Researcher: The target is leucyl/phenylalanyl-tRNA--protein transferase from Salinibacter ruber: MPDDLTPDLLIRAYANGVFPMGDDDTGIVRWHAPDPRAYLPLDAFHIPHNLRRRVRRREFSVTADRAFASVIEACADRARTWITPRIIRVYTELHERGYAHSVECWQEGDLAGGLYGVGLKGAFFGESMFYRVSNASKVALVHLVRQLRAGGFTLLDTQYSTEHLERFGVTTVPRPAFEQKLIRALDVSPDWWPLADAEAADLDTPVSEFSAAAPTLRGNESPPNG

The starting minibinder is: MNKFEAAKKNGDFDVSAEDLKERLKKALKLFESGKSEDIKKAKILVELILHFLHNVDDPEAREKIKKAAEELLEKVEKALKKQ

Predicted complex (target, then binder):
Amino acid sequence: MPDDLTPDLLIRAYANGVFPMGDDDTGIVRWHAPDPRAYLPLDAFHIPHNLRRRVRRREFSVTADRAFASVIEACADRARTWITPRIIRVYTELHERGYAHSVECWQEGDLAGGLYGVGLKGAFFGESMFYRVSNASKVALVHLVRQLRAGGFTLLDTQYSTEHLERFGVTTVPRPAFEQKLIRALDVSPDWWPLADAEAADLDTPVSEFSAAAPTLRGNESPPNG
Amino acid sequence: MNKFEAAKKNGDFDVSAEDLKERLKKALKLFESGKSEDIKKAKILVELILHFLHNVDDPEAREKIKKAAEELLEKVEKALKKQ
């Protein structure tokens, strides 16, 4: 059926700047391509002073790709949500294929917050985040940006601008301009690695020190050449 | 405000019948270029259009776009077999 939601369909849709959301009124999947489109400039990411202090205190342990199912399920755990069971299933399949990723924040062994998204070549499409402890999703975002920069990604898509994201430097552009950024990002072959290959919790080091890091383990987590 | 609320507030961001017609025009231009790479891109785009038809609630508009996309897909597939 042409209406089956599959990993291959999602990869092709993302490569064309289109993403799905479940409709909470009808239960059907609808396709979105907002104009203007929001993204977070990786070179202009701003870490508010209070958040930097919390990262330095190591309030959370941070991991990547450890608990993808728990993260996406927590993001869906709302009275009204676009993250339907069908969305969870297909994005979990994307994760198993190395396209979808999660960042987890842990406190005292409990999942305190996190985020998930889709990596495709040099683009990362940030999908959703949640927190159970104040600031956990924001700490996860800081670590995501660190991982993306270290891996050589060039585009962090956020689809929409929201008030809480504006503080981190999220901006909007007309959809055609976003599509040009996406085309360029799809011509870059970055490496996504779990935070285990780098000291995951240390954000006291200036971001410029990650520009020289060379990945030592490549493979299944890299998006395929599109 | 979350992503769901942002999408509803901006209303015009759904892939609409008009957006699909524009995407179909793009696919046709890619096919007409004659370049193998562009014809492959046209195939992908037409297949996506067929999946995105679920967004079109009006059955008459949906069927019109579907028929045009299927006609182009047939031409694209014939061209790719000749390569």
């Amino acid at each position: 059926m042409p209406d089956d939601l599959t990993p291959d369909l999602l990869i092709r849709a993302y490569a064309n700047g289109v993403f799905p959301m479940g409709d909470d009124d009808t239960g059907i999947v609808r396709w979105h391509a907002p104009d203007p489109r929001a993204y977070l400039p990786l070179d202009a990411f701003h870490i508010p002073h209070n958040l930097r202090r919390r990262v330095r205190r190591r309030e959370f342990s941070v991991t990547a790709d450890r608990a993808f199912a728990s993260v996406i399920e927590a993001c869906a755990d709302r009275a009204r949500t676009w993250i339907t069971p069908r969305i969870i299933r297909v994005y979990t399949e994307l994760h198993e294929r190395g396209y979808a990723h999660s960042v987890e924040c842990w406190q005292e062994g409990d999942l305190a917050g996190g985020l998930y998204g889709v990596g495709l070549k040099g683009a990362f499409f940030g999908e959703s985040m949640f927190y159970r402890v104040s600031n956990a999703s924001k700490v996860a975002l800081v670590h995501l940006v660190r991982q993306l920069r270290a891996g050589g990604f060039t585009l962090l898509d956020t689809q929409y601008s929201t008030e809480h994201l504006e503080r981190f430097g999220v901006t909007t552009v007309p959809r055609p301009a976003f599509e040009q950024k996406l085309i360029r990002a799809l011509d870059v072959s970055p490496d996504w690695w779990p935070l285990a290959d780098a000291e995951a919790a240390d954000l006291d080091t200036p971001v410029s020190e990650f520009s020289a890091a060379a990945p030592t383990l490549r493979g299944n987590e890299s998006p395929p050449n599109g | 405000m979350n992503k769901f609320e942002a999408a509803k507030k901006n209303g015009d961001f759904d892939v609409s019948a008009e957006d699909l017609k524009e995407r179909l025009k793009k696919a046709l231009k890619l096919f007409e270029s004659g370049k193998s790479e562009d014809i492959k891109k046209a195939k992908i785009l037409v297949e996506l259009i067929l999946h995105f038809l679920h967004n079109v609630d009006d059955p008459e508009a949906r069927e019109k776009i579907k028929k045009a996309a299927e006609e182009l897909l047939e031409k694209v597939e014939k061209a790719l077999k000749k390569q």

Modeller: Every structure and outcome here is computed, and none is confirmed by experiment.

Researcher: With Ala7Phe/Glu47Trp/Phe52Trp/Asn55Gln in the binder, would binding suffer?

Modeller: Probably, the prediction says, so the starting design stays. In helix 3, Trp47 gives up a salt bridge to target Arg12, Gln55 loses target Arg30, and Trp52 gains no new partner. Phe7 leaves target Tyr160 and the pose shifts, so no single substitution can be blamed.

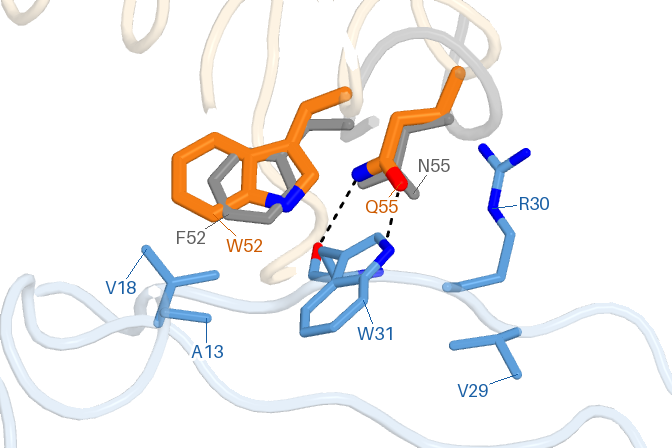
Phe52Trp/Asn55Gln near target Val18, Arg30 and Trp31, with old side chains gray, new ones orange and target residues blue. Each close-up shows one of several predicted models, with close polar atoms joined by dashes; the discussion ignores those that don't recur across predictions.

Researcher: Would dropping Asp14Glu mean missing a better binder?

Modeller: Yes, predicted binding is slightly better, and this becomes the running best. In the binder's loop, Asp14 hydrogen-bonds to target His32. Glu14 rests against that histidine and forms a salt bridge with target Arg30, presumably thanks to its longer reach.

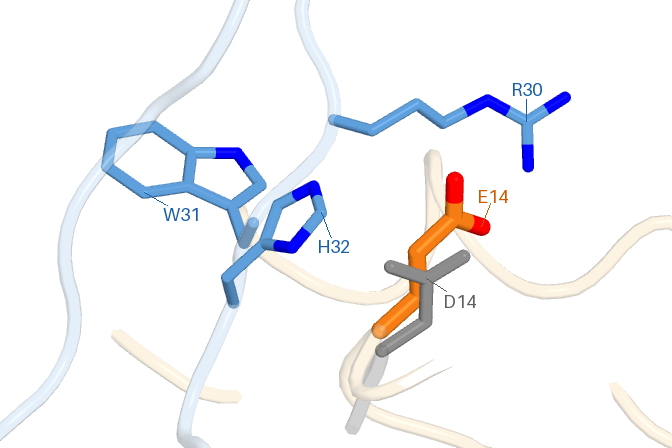
Asp14Glu beside target Arg30, Trp31 and His32.

Researcher: Is the Leu45Ser variant a stronger binder than the running best?

Modeller: No, it is predicted to be equivalent and isn't kept. Leu45 in helix 3 only grazes target Asn16, and serine makes no lasting contact, so there seems little to lose.

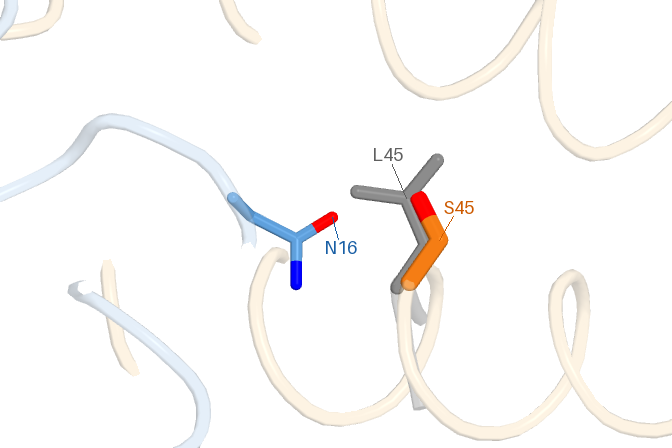
Leu45Ser near target Asn16.

Researcher: Would switching to Glu14Gln/His51Tyr improve our hit?

Modeller: No, it is a predicted setback. Tyr51 adds hydrogen bonds to the target's backbone from Asp3 to Leu5, but neutral Gln14 forfeits the salt bridge to target Arg30. That loss may outweigh the new contacts.

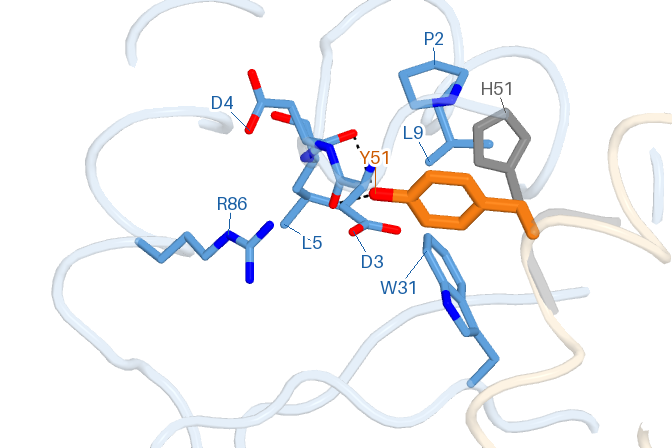
His51Tyr near target Asp3, Asp4, Leu5 and Leu9.

Researcher: Does Phe13Ile/Phe52Leu weaken or strengthen the binder's grip?

Modeller: It weakens the modelled grip. Ile13 retains the loop's backbone hydrogen bond to target Ala33, but the smaller Leu52 no longer reaches target Ala13. Phenylalanine may fill that hydrophobic patch better, although either substitution could be responsible.

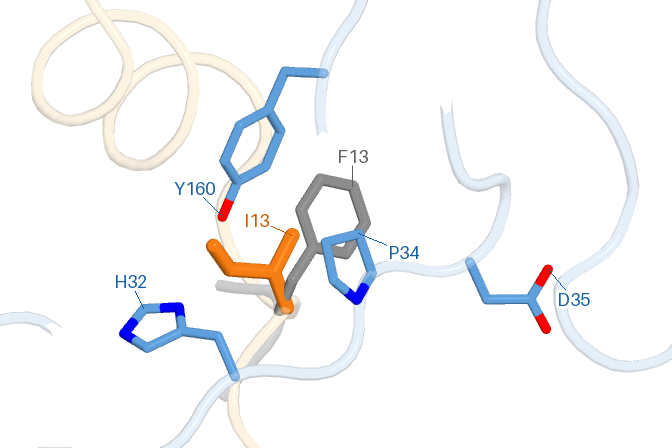
Phe13Ile among target His32, Pro34 and Tyr160.

Researcher: Does Phe13Ser/Asp19Tyr raise, lower or preserve binding?

Modeller: It raises predicted binding, and both substitutions are carried forward. Small, polar Ser13 keeps the backbone bond and adds hydrogen bonds to target His32 and Tyr160. In helix 2, Tyr19 trades a salt bridge with target Arg175 for packing against that arginine and target Ala33. Either could supply the gain.

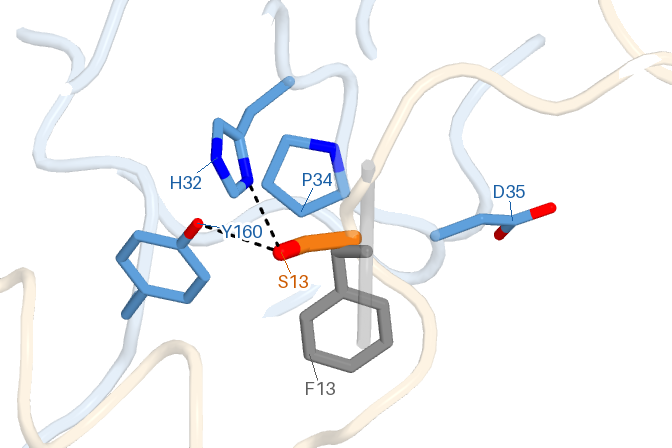
Phe13Ser among target His32, Pro34 and Tyr160.

Researcher: If His51Arg were made, would binding suffer?

Modeller: No, it is expected to hold steady, and the running best stays. Arg51 still touches target Leu9 and gains a salt bridge to target Asp4, but it also approaches target Arg12. Repulsion there may cancel the benefit.

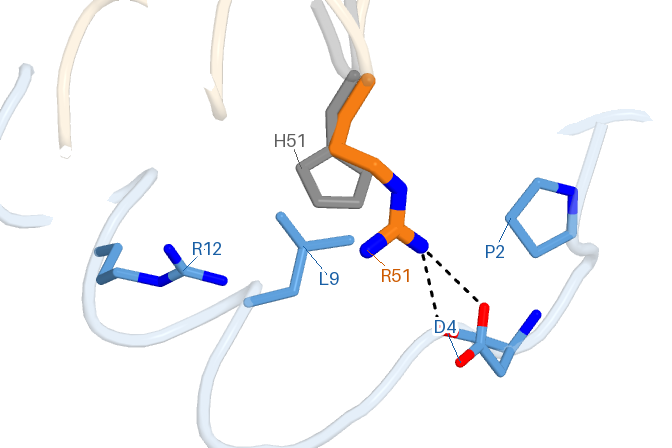
His51Arg near target Asp4, Leu9 and Arg12.

Researcher: I'm tempted to drop Lys8Gln/Asp57Glu. Would I miss a better binder?

Modeller: No, computed binding is about the same, so it is left out. Gln8 removes a positive charge near target Arg80 but makes no stable contact, while Glu57 preserves aspartate's salt bridge to target Arg30.

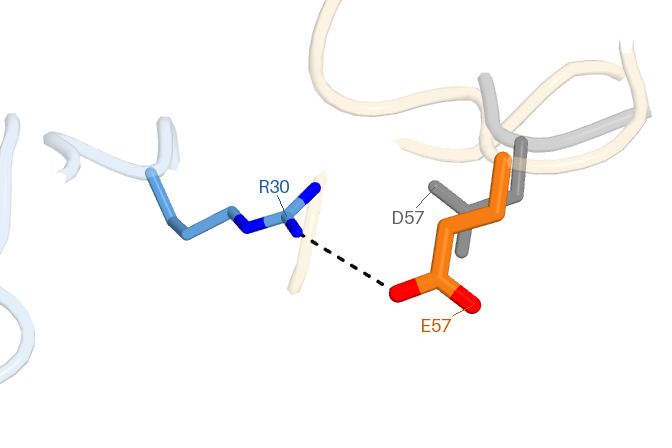
Asp57Glu beside target Arg30.

Researcher: Is Met1Ser/Val15Ile/Asn55Leu/Asp57Met stronger than the running best?

Modeller: No, it is predicted to be weaker. Leu55 loses asparagine's hydrogen bonds to target Arg30 and Trp31, and Met57 loses the salt bridge to that arginine. Ile15 keeps valine's contacts and Ser1 gains a hydrogen bond to target Arg78, so the lost polar contacts are the likelier cause.

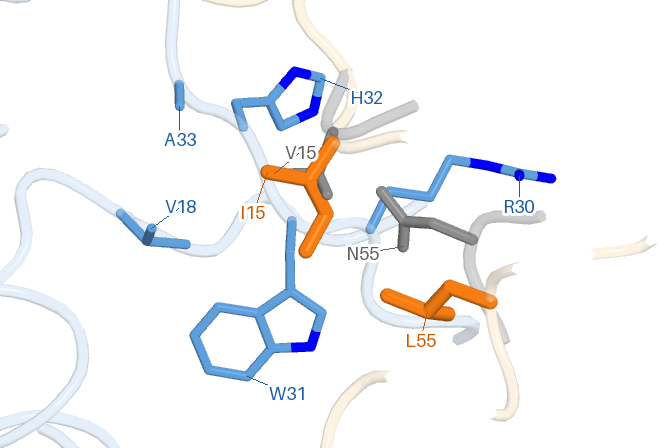
Val15Ile/Asn55Leu near target Arg30, Trp31 and His32.

Researcher: Would swapping the running best for Ala6Phe/Ser13Gln/Val15Gln/Tyr19His be an improvement?

Modeller: No, it is a large predicted setback. The original residues lie against target Tyr160, Arg175 and the stretch from Trp31 to Pro34. Larger side chains at binder positions 6, 13 and 15 might not fit, but the variant cannot be placed reliably, so its contacts offer no explanation.

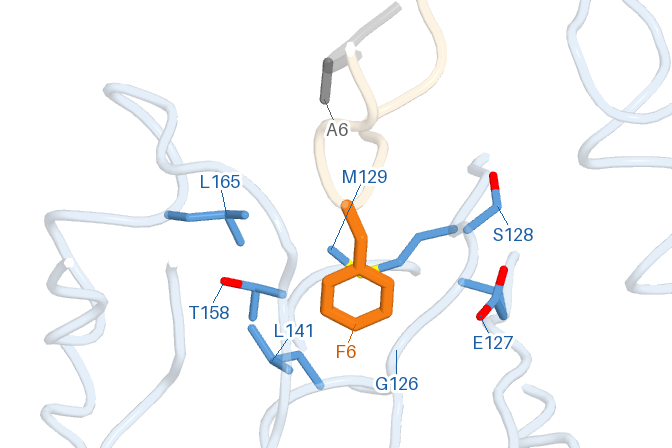
Ala6Phe, with the old binder overlaid on the new pose, near target Glu127, Met129 and Leu141.

Researcher: Does Asn2Asp/Phe4Ile/Asp12Asn/His51Arg loosen or tighten the grip?

Modeller: It tightens the predicted grip, and this becomes the running best. Asp2 turns a glancing contact with target Arg78 into a salt bridge, and Arg51 pairs with target Asp3. Asn12 gains a backbone hydrogen bond to target Asp35. Ile4 stays on target Trp82, exchanging target Met21 and Arg80 for Thr81. His51Arg alone is neutral, so the gain probably needs at least one of the others.

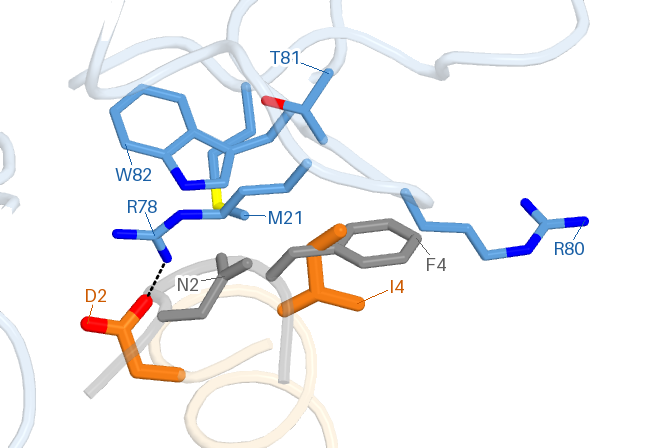
Asn2Asp/Phe4Ile near target Arg78, Thr81 and Trp82.

Researcher: Indicate whether Glu14Gln/Asn55Gln raises, lowers or preserves binding.

Modeller: It lowers computed binding. Both glutamines touch target Arg30, but the salt bridge from position 14 and the backbone hydrogen bond from position 55 to that arginine disappear. Packing alone seems a poor replacement.

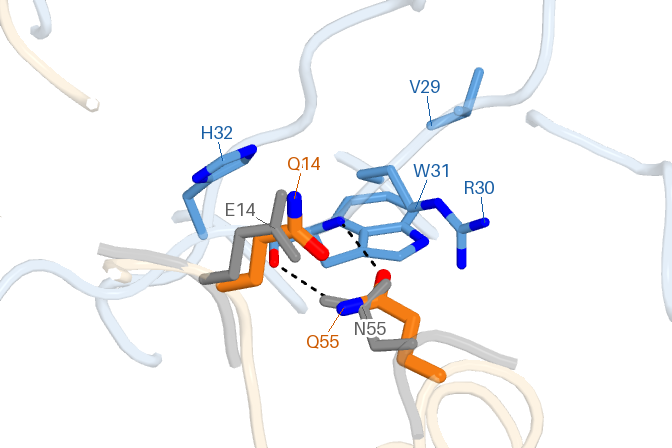
Glu14Gln/Asn55Gln beside target Arg30, Trp31 and His32.

Researcher: Would binding suffer with Ile4Glu/Arg51His/Phe52Met/Asp57Glu?

Modeller: Yes, slightly, in the prediction. Charged Glu4 only brushes target Thr81 and Trp82, His51 loses target Asp3 and Asp4, and Met52 loses target Ala13. Here Glu57 hardly reaches target Arg30. Their separate costs are unresolved.

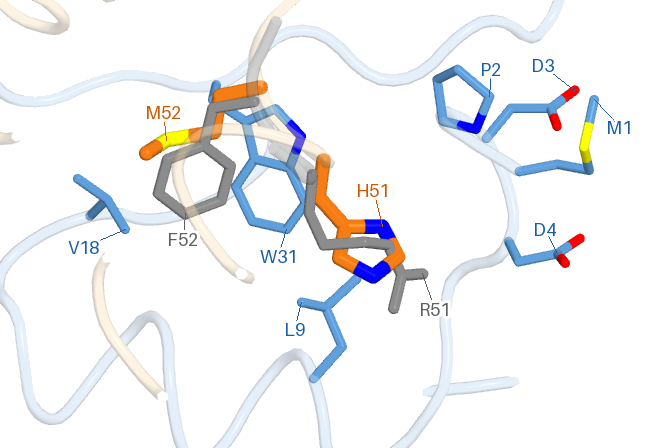
Arg51His/Phe52Met near target Asp3, Leu9, Val18 and Trp31.

Researcher: If I skip Asn10Tyr/Glu22Trp/Arg23Asn/Leu50His, do I miss a better binder?

Modeller: No, predicted binding declines slightly. Tyr10 moves a hydrogen bond from the backbone of target Pro36 to that of Ser161, while Trp22 and His50 find no steady partner. Asn23 gives up a salt bridge to target Glu179, which may contribute.

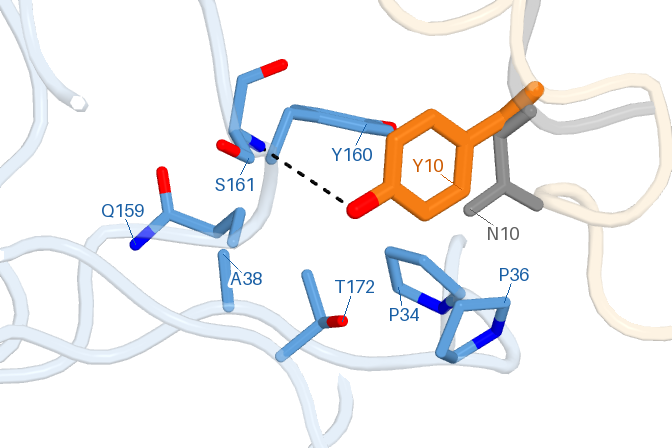
Asn10Tyr near target Pro34, Pro36, Tyr160 and Ser161.

Researcher: Does Met1Ala/Asn12Tyr/Arg23His/Glu47Trp bind more strongly than the running best?

Modeller: No, the prediction is that it is probably weaker. His23 and Trp47 surrender salt bridges to target Glu179 and Arg12 for a hydrogen bond and packing, respectively, which may be a poor trade. Ala1 only skims target Arg78 and Trp82, where methionine packs, and Tyr12 keeps its backbone bond.

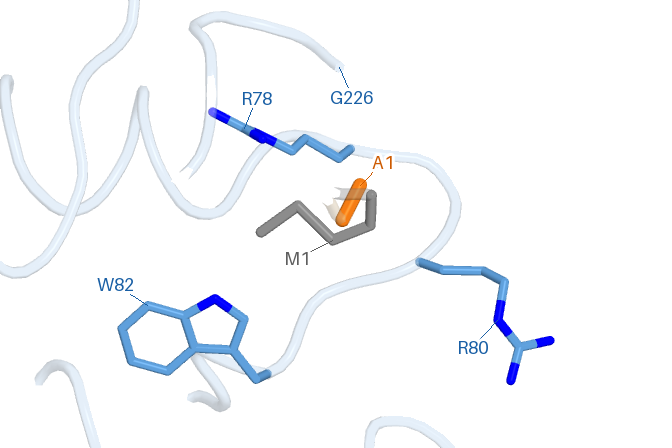
Met1Ala near target Arg78, Arg80 and Trp82.

Researcher: Would moving to the Lys3Asn variant improve our hit?

Modeller: No, it is a computed setback. Lys3 in helix 1 lies among target Phe19, Met21, Trp82 and Tyr160 and forms a salt bridge with target Glu127. Asparagine keeps a hydrogen bond to target Gln159 but loses Phe19 and Glu127, suggesting that this site suits a long, positively charged side chain.

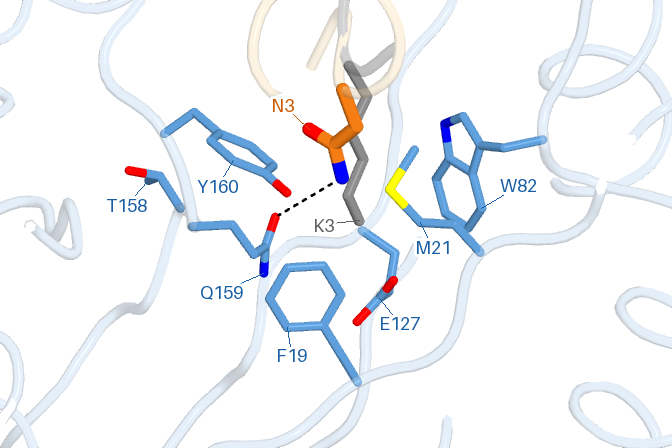
Lys3Asn among target Phe19, Trp82, Glu127 and Gln159.

Researcher: Does Ser13Ile weaken or strengthen the grip?

Modeller: It greatly weakens the predicted grip. Isoleucine keeps the backbone bond to target Ala33 but loses the hydrogen bonds to target His32 and Tyr160, and binder Ala7 and Asn10 also come away from that tyrosine. This isolates serine's importance, which plausibly lies in both its hydroxyl and its small size.

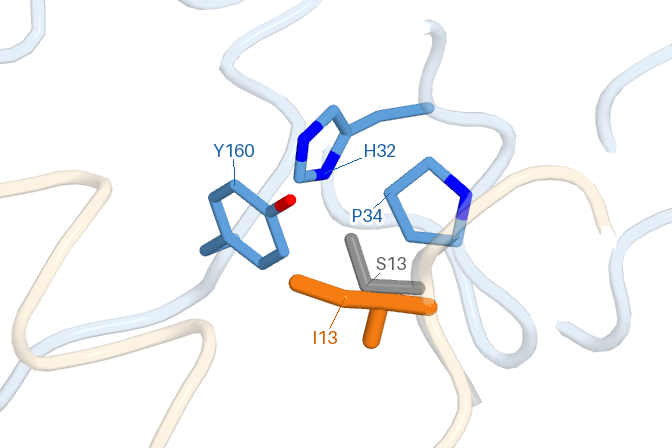
Ser13Ile among target His32, Pro34 and Tyr160.

Researcher: Which design is best overall?

Modeller: The one carrying Asn2Asp/Phe4Ile/Asp12Asn/Phe13Ser/Asp14Glu/Asp19Tyr/His51Arg, which has a confidently modelled interface and is predicted to bind far better than the start: MDKIEAAKKNGNSEVSAEYLKERLKKALKLFESGKSEDIKKAKILVELILRFLHNVDDPEAREKIKKAAEELLEKVEKALKKQ

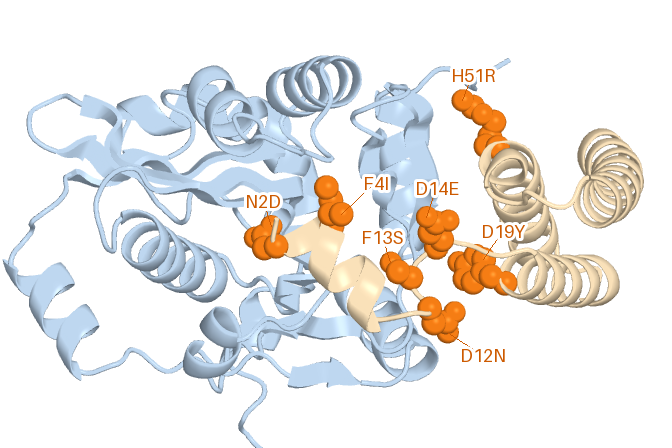
The final complex, with the target pale blue, the binder pale orange and substituted side chains as orange spheres.

Researcher: What does this target want from a binder?

Modeller: The predictions favor a long cation at binder position 3 for target Glu127, serine at 13 for target His32 and Tyr160, and, more modestly, glutamate at 14 for target Arg30. Single substitutions support each. Binder residues 12, 13 and 15 also pair with the target's backbone.

Combined substitutions suggest keeping Asn55 and an acid at 57 by target Arg30, hydrophobic Ile4 and Phe52 against target Trp82 and Trp31, and Tyr19 against target Arg175. They also point to charged Asp2, Arg23 and Glu47 opposite target Arg78, Glu179 and Arg12. The predictions disfavor bulk at position 13, a short neutral residue at 3, and trading away the polar contacts around target Arg30.